# Minibinder design against ArsR

The target is the bacterial regulatory protein ArsR.

Target sequence: MKEDAYEMYASIFKALAHPKRIMIVELLSKYGELCVCSIAQKLNIDQPSVSKHLNILKNAGIVRSEKKGLTVNYKLQTPCILNSLKCAANIIKEDLKGKFSLSTEIDFEIDEQKIREGD

Starting binder sequence: SPSLSPEQLASFAGILGLVAIVSAADGGDERNVREMARLMRERAREAVRVAREQGMDVRELRRELREFVALADALVEELLRRQRAAAS

Computed backbone of the complex, before any changes:
Amino acid sequence: MKEDAYEMYASIFKALAHPKRIMIVELLSKYGELCVCSIAQKLNIDQPSVSKHLNILKNAGIVRSEKKGLTVNYKLQTPCILNSLKCAANIIKEDLKGKFSLSTEIDFEIDEQKIREGD
Amino acid sequence: SPSLSPEQLASFAGILGLVAIVSAADGGDERNVREMARLMRERAREAVRVAREQGMDVRELRRELREFVALADALVEELLRRQRAAAS
Repeated sequence: MKEDAYEMYASIFKALAHPKRIMIVELLSKYGELCVCSIAQKLNIDQPSVSKHLNILKNAGIVRSEKKGLTVNYKLQTPCILNSLKCAANIIKEDLKGKFSLSTEIDFEIDEQKIREGD
Repeated sequence: SPSLSPEQLASFAGILGLVAIVSAADGGDERNVREMARLMRERAREAVRVAREQGMDVRELRRELREFVALADALVEELLRRQRAAAS
């Protein structure tokens, strides 16, 4: 029974479906590891909110905690998670592009001439 | 202080777009969806800017990011419209 694998992927995307949680992942990519207070300061939000977001990310396997002396630091569970998500985004983009075109008859194509000239 | 590379910034733009689309399709909070779409656009612009500052040829990167961003924005707006219509 492997319906659980789809539920695991869904839980990862659900954990990332909040702007502050994406920003936490960005900070950890940038600095390597940070404690709750540092994340709270950089995002200008309270520490309880940061802790809640970190727990959601930790339960989804996106980050891990590590005790360093008197503090608890957080880091990304794996350095390559961003590349995997980029590949998934490209697959979903192609799938939605086909479905959206069929259902709406809206031209998804962006005027490439205007884009090339825009700076 | 450390900074994100053009490749990392482009990856975050992709992740933000994906998560915004999936969240909109799954009935997610509109304010959060719109914020993630805004961050997607910001990260895409930043990726191109940083790549250009580093002397890279940005033609392909800019084209790919503009195409992705435009597609993701259109899908998010359509999915949010469908969400509101279903709620009323």

All structures and binding effects here are computational predictions, not experimental measurements.

Mutant 1. S3->A with R62->K, against the reference (the best design so far, here the starting binder), is predicted to be far worse. Binder S3, in the N-terminal loop, only grazes target K30, and binder R62, in helix 3, only grazes target D119. The mutant has no reliable docked pose. Such faint contacts do not explain so large a loss, and both mutations are dropped.

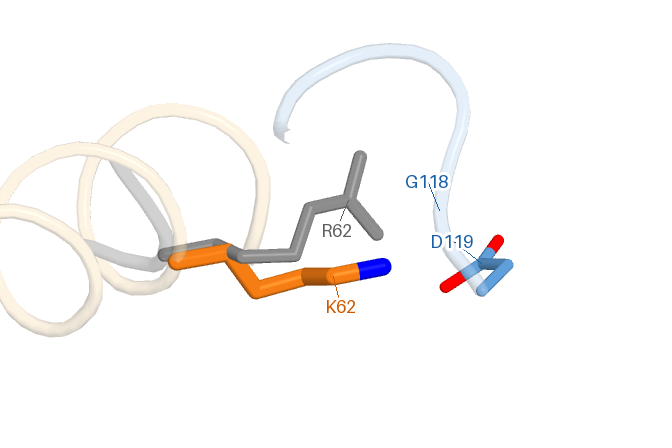
R62->K near target G118 and D119, overlaid on the reference pose, with the old side chain gray, the new one orange and target residues blue. Only one of the repeated predictions is pictured each time, with dashes for its possible hydrogen bonds; the discussion ignores those that don't recur across predictions.

Mutant 2. Carrying L39->G, the binder is predicted to bind far worse than the reference. Binder L39, in helix 2, rests against target P19, and with glycine the model cannot place the binder with confidence. Glycine removes the nonpolar side chain and tends to destabilize helices, and either effect could be responsible. L39 stays.

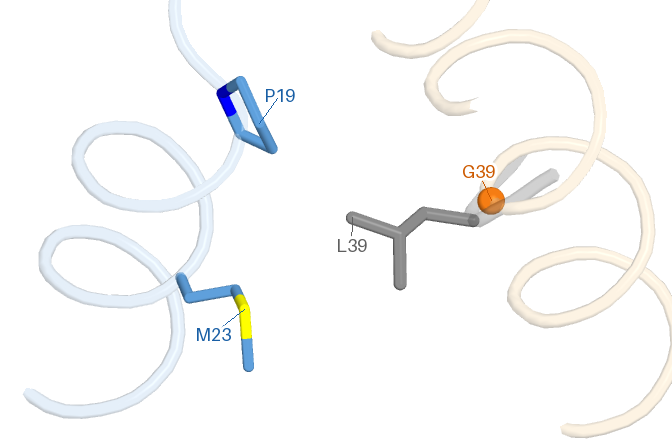
L39->G beside target P19 and M23, overlaid on the reference pose.

Mutant 3. The predicted effect of L18->V with V58->T on binding is positive. Binder L18, in helix 1, lies against target F13, A88, A89 and I92. Valine gives up A88 and keeps the rest, while binder L75 loses target L96. Position 58, in helix 3, has no lasting target contact before or after. A shorter nonpolar side chain may sit more easily in this hydrophobic patch, but the two mutations are not tested separately. This mutant becomes the reference.

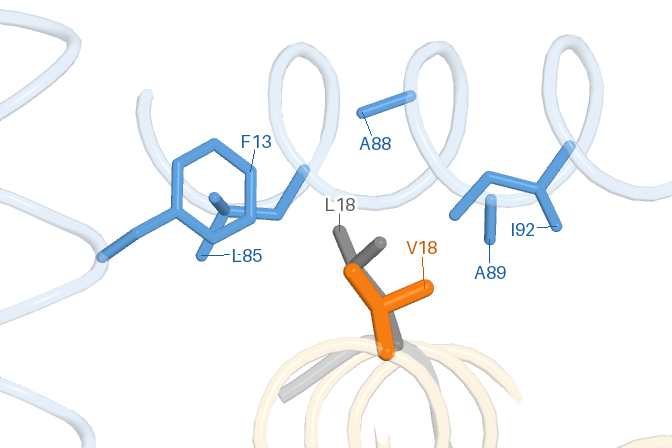
L18->V among target F13, L85, A88, A89 and I92.

Mutant 4. L16->V with N32->T comes out far worse than the reference in the prediction. At position 16 of helix 1, valine touches target I22 as leucine does. In helix 2, N32 sits against target P19, whereas threonine only brushes target A17, H18 and P19. The pose moves: binder L39 leaves target P19 and joins binder M36 on target I22, and binder R41 reaches target F108. A weaker hold around P19 may be the cost, and both new residues are beta-branched, which helices tend to disfavor. Neither is kept.

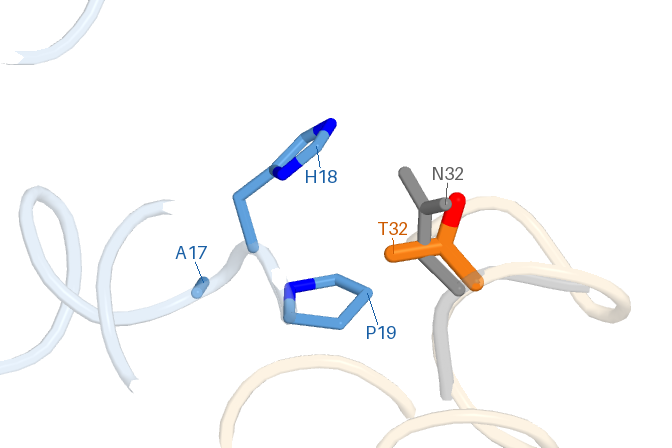
N32->T beside target A17, H18 and P19, with the old binder overlaid on the new pose.

Mutant 5. Carrying L4->K and Q8->N, the binder is expected to bind far worse than the reference. Binder L4, in the N-terminal loop, lies on target S29 and K30, and Q8, in helix 1, skims target S29. Neither replacement holds a target contact, and the binder repositions, bringing its V19 against target I22. Lysine plausibly loses the nonpolar packing of leucine and is repelled by target K30, though N8 may also contribute. The reference is unchanged.

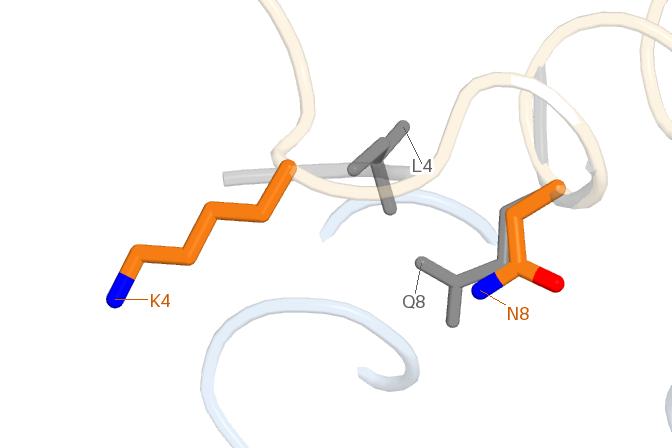
L4->K and Q8->N, with the old binder overlaid on the new pose and no target residue near enough to draw.

Mutant 6. The computed effect of P2->V with E35->I on binding is strongly negative. Binder P2, in the loop, rests on target K30 and Y31. Valine keeps K30 and adds a backbone hydrogen bond to it, but loses Y31. In helix 2, isoleucine meets target P19 just as E35 does. Proline may matter because it stiffens the loop and fits against the aromatic ring, although a cost from I35 cannot be excluded. Both mutations are discarded.

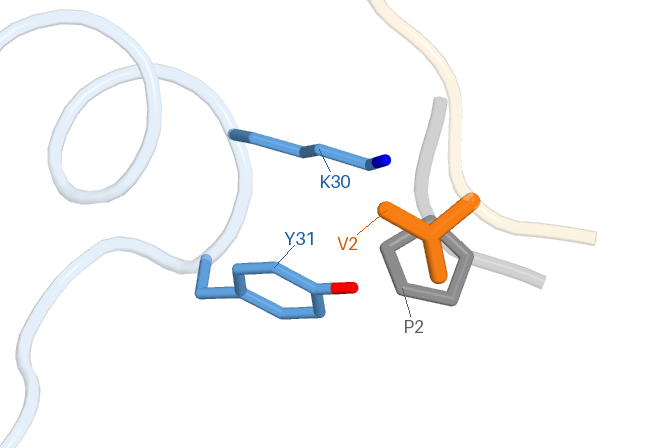
P2->V beside target K30 and Y31, with the old binder overlaid on the new pose.

Mutant 7. V19->F with N32->Y, set against the reference, is predicted to be far worse. Binder V19, in helix 1, sits against target F13, L16 and A17, and binder N32 against target P19. With aromatic rings at both positions, no dependable pose emerges. Crowding is a likely reason, but it could arise at either site. Neither mutation is carried forward.

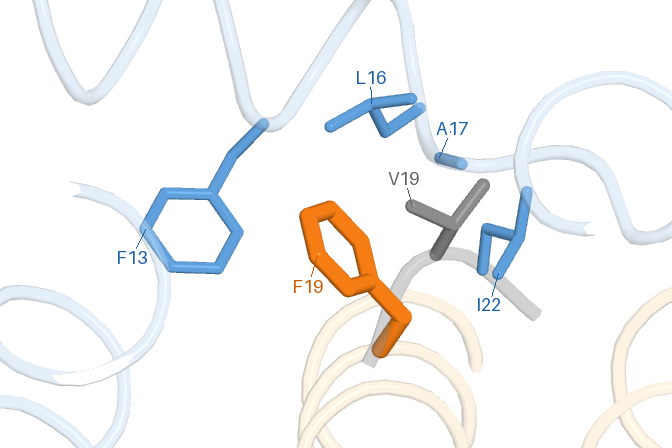
V19->F among target F13, L16, A17 and I22.

Mutant 8. Carrying I15->M and L16->M, the binder is predicted to bind about as well as the reference. These helix 1 positions keep their partners, target L85 for position 15 and target I22 for position 16. The pose adjusts, so that binder V19 and M36 reach target I22 and binder L4 trades target S29 for E26. Flexible, nonpolar methionine seems an adequate substitute at both sites, but the reference stays.

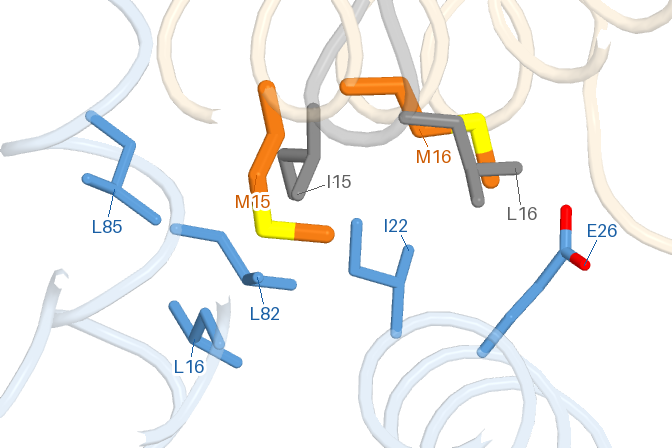
I15->M and L16->M with target L16, I22, E26, L82 and L85.

Mutant 9. The predicted effect of L4->M with F12->Y on binding is strongly negative. Binder F12, in helix 1, nestles among target V25, E26, S29 and L82, while binder L4 covers target S29 and K30. The mutant cannot be docked with confidence. The tyrosine hydroxyl may lack room or a partner in the F12 pocket, though the methionine could share the blame. Both are dropped.

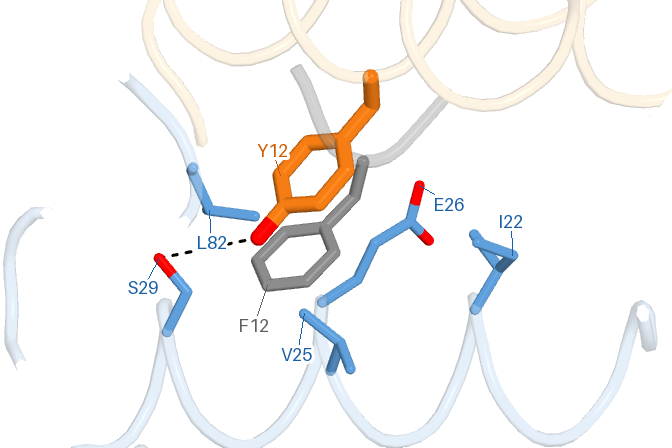
F12->Y among target I22, V25, E26, S29 and L82.

Mutant 10. P2->E with L4->Q is computed to be far worse than the reference. Glutamate at position 2 makes a backbone hydrogen bond to target K30 but loses the packing of proline against K30 and Y31. Glutamine at position 4 leaves target S29 and K30 and just reaches E26. Binder V19 and M36 gain target I22, evidently without making up the loss. The loop appears to depend on nonpolar packing, and P2 and L4 stay.

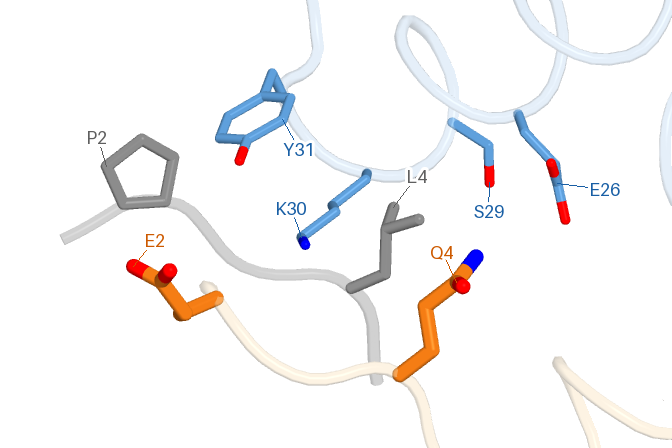
P2->E and L4->Q with target E26, S29, K30 and Y31.

Mutant 11. Carrying L16->Y, the binder is predicted to bind better than the reference. Leucine contacts only target I22. Tyrosine keeps that contact, extends to target E26 and forms a hydrogen bond with it. The pose shifts, with binder V19 and M36 gaining target I22 and binder L71 gaining target F100. This single mutation accounts for the improvement, probably because its ring suits the nonpolar I22 while its hydroxyl suits the neighboring carboxylate. Valine and methionine offer no such hydroxyl. The mutant becomes the reference.

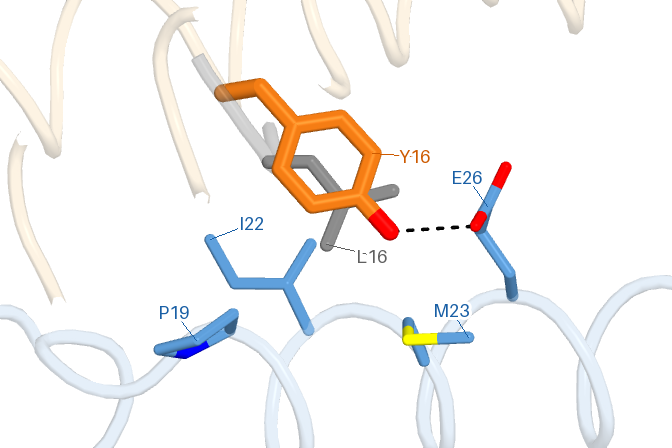
L16->Y beside target P19, I22, M23 and E26.

Mutant 12. The modelled effect of V19->A with M56->E on binding is positive. Binder V19 touches target F13, L16, A17 and I22, whereas alanine touches only L16. Binder L75, which had returned to target L96, leaves it again. Position 56, in a loop, makes no persistent target contact as either residue. Alanine favors helices and may let helix 1 settle against a tight part of the target, but an indirect benefit from E56 is also possible. Both mutations enter the reference.

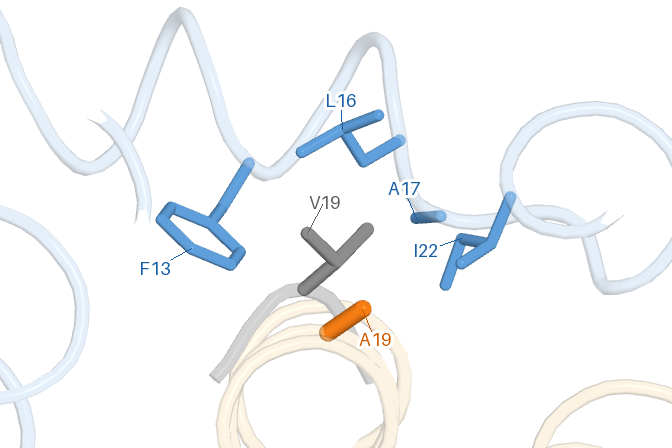
V19->A among target F13, L16, A17 and I22.

Mutant 13. F12->R with F68->I, compared with the reference, is predicted to be far worse. Binder F12 now lies among target I22, V25, E26, S29 and L82, and binder F68, in helix 3, lies along target K93. No trustworthy pose is found for the mutant. Arginine probably suits the partly hydrophobic pocket poorly despite the nearby E26, although the loss of the F68 ring may also count. Neither mutation is kept.

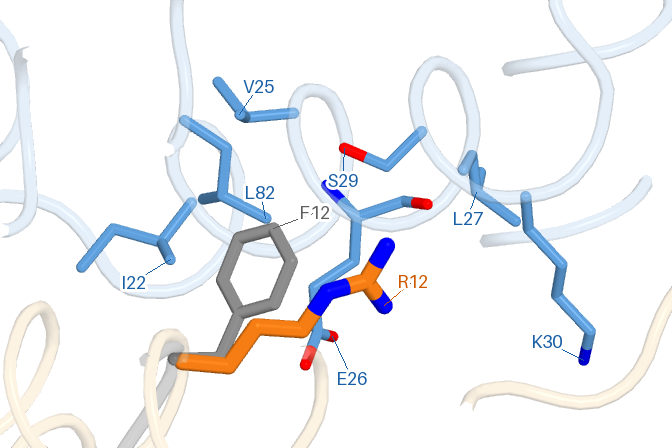
F12->R near target I22, V25, E26, S29 and L82, overlaid on the reference pose.

Mutant 14. Carrying V22->I, the binder is expected to bind much like the reference. Binder V22, in helix 1, contacts target F13 and K14, and isoleucine retains only F13. The site appears to accept an extra methyl group without benefiting from it. V22 stays.

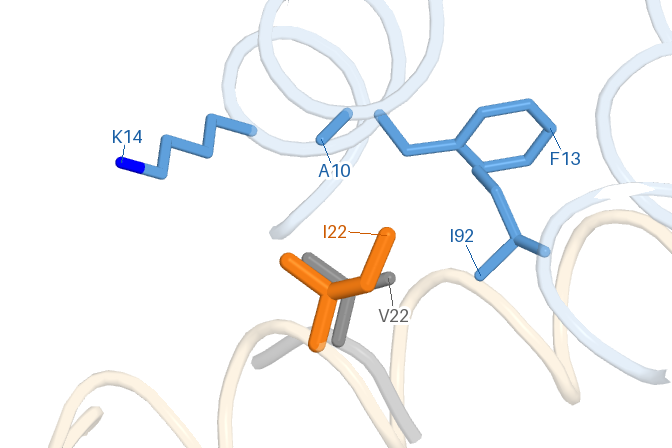
V22->I with target A10, F13, K14 and I92.

Mutant 15. The predicted effect of L75->S with R82->F on binding is roughly neutral. Both positions are in helix 3. Serine still touches target F100 as L75 does, position 82 has no stable target contact either way, and binder L71 picks up target L102. A large nonpolar side chain seems dispensable at position 75, at least in this pairing. The reference is unchanged.

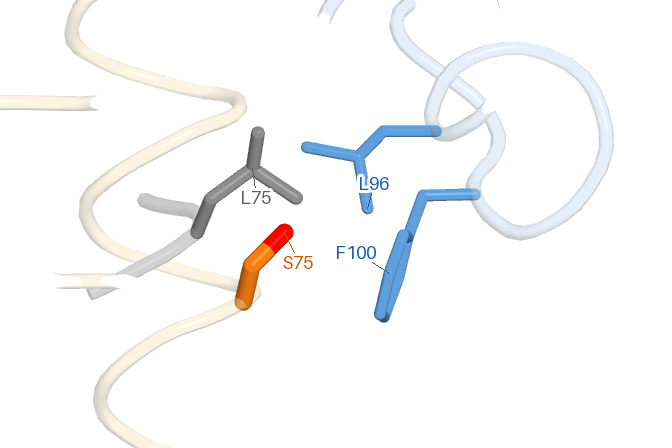
L75->S beside target L96 and F100.

Mutant 16. V18->F with E67->A is predicted to be worse than the reference. Phenylalanine keeps target F13 and A89 but exchanges I92 for K93. Alanine removes the salt bridge from binder E67, in helix 3, to target K97. Binder F68 also loses target K93, and binder L71 loses target K97. The bulky ring may displace helix 3, the missing charge may loosen it, or both. The mutations are discarded.

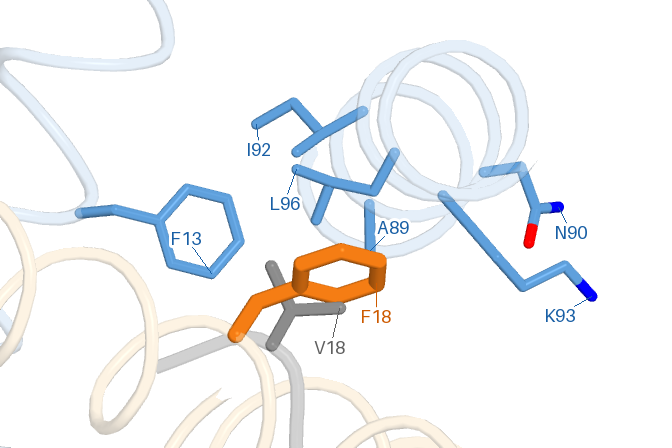
V18->F with target F13, A89, I92, K93 and L96.

Mutant 17. Carrying A19->E and L71->A, the binder is predicted to bind far worse than the reference. Glutamate places a charge against nonpolar target L16 and I22. In helix 3, L71 lies on target K97 and F100, while alanine hardly reaches F100. Binder L4 gains target E26, but binder Y16 loses its packing there and binder F12 loses target I22 and L82. Burying a carboxylate and shortening a hydrophobic contact are both plausible costs. Neither mutation is carried forward.

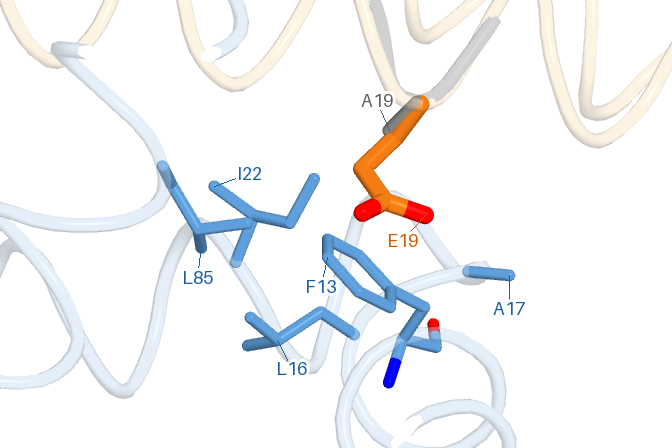
A19->E among target F13, L16, A17, I22 and L85, with the old binder overlaid on the new pose.

Mutant 18. The computed effect of Y16->L with A19->L on binding is strongly negative. Leucine at position 16 keeps target I22 but loses the packing and hydrogen bond with E26. Leucine at position 19 spreads over target F13, L16, A17 and I22. Binder F12 and I15 lose target I22 and binder V18 loses target F13, while binder L39 and A74 gain target P19 and I106, respectively. Undoing the tyrosine probably explains part of the loss, and the larger residue at 19 may prop helix 1 away from the target. The reference stands.

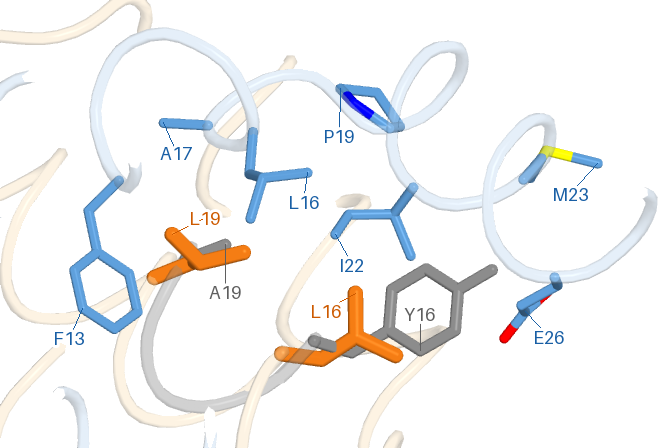
Y16->L and A19->L with target F13, L16, A17, P19, I22, M23 and E26.

The best design overall is mutant 12, which carries L16->Y, L18->V, V19->A, M56->E and V58->T. It is predicted to bind far better than the starting binder, and its interface is modelled with confidence.

Final binder sequence: SPSLSPEQLASFAGIYGVAAIVSAADGGDERNVREMARLMRERAREAVRVAREQGEDTRELRRELREFVALADALVEELLRRQRAAAS

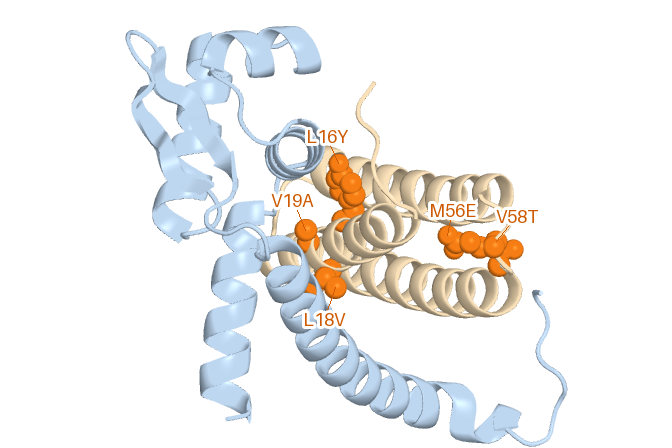
The final complex, with the target pale blue, the binder pale orange and side chains that differ from the start as orange spheres.

The predictions favor a binder whose helix 1 lays well-sized nonpolar side chains along ArsR. They favor phenylalanine at binder position 12, against target I22, V25 and L82, and isoleucine or methionine at 15, against target L85. Tyrosine at 16, which spans target I22 and E26, is the one improvement traced to a single mutation. Smaller side chains are preferred near target F13 and L16, with valine at binder position 18 and alanine at 19.

Around this core, the favored design keeps binder P2 and L4 on target S29, K30 and Y31, and binder N32, E35, M36 and L39 on the stretch from target A17 to M23. Helix 3 sets binder F68 and L71 against target K93, K97 and F100. Salt bridges join binder D26 to target K14, binder R43 to target E26, and binder E67 to target K97. Binder positions 22 and 75 appear more tolerant.

The predictions argue against glycine at binder position 39. With less certainty, because these mutations come in pairs, they also argue against polar residues at 4, replacing P2, N32 or F12, bulk at 18, bulk or charge at 19, and trimming E67 or L71 to alanine.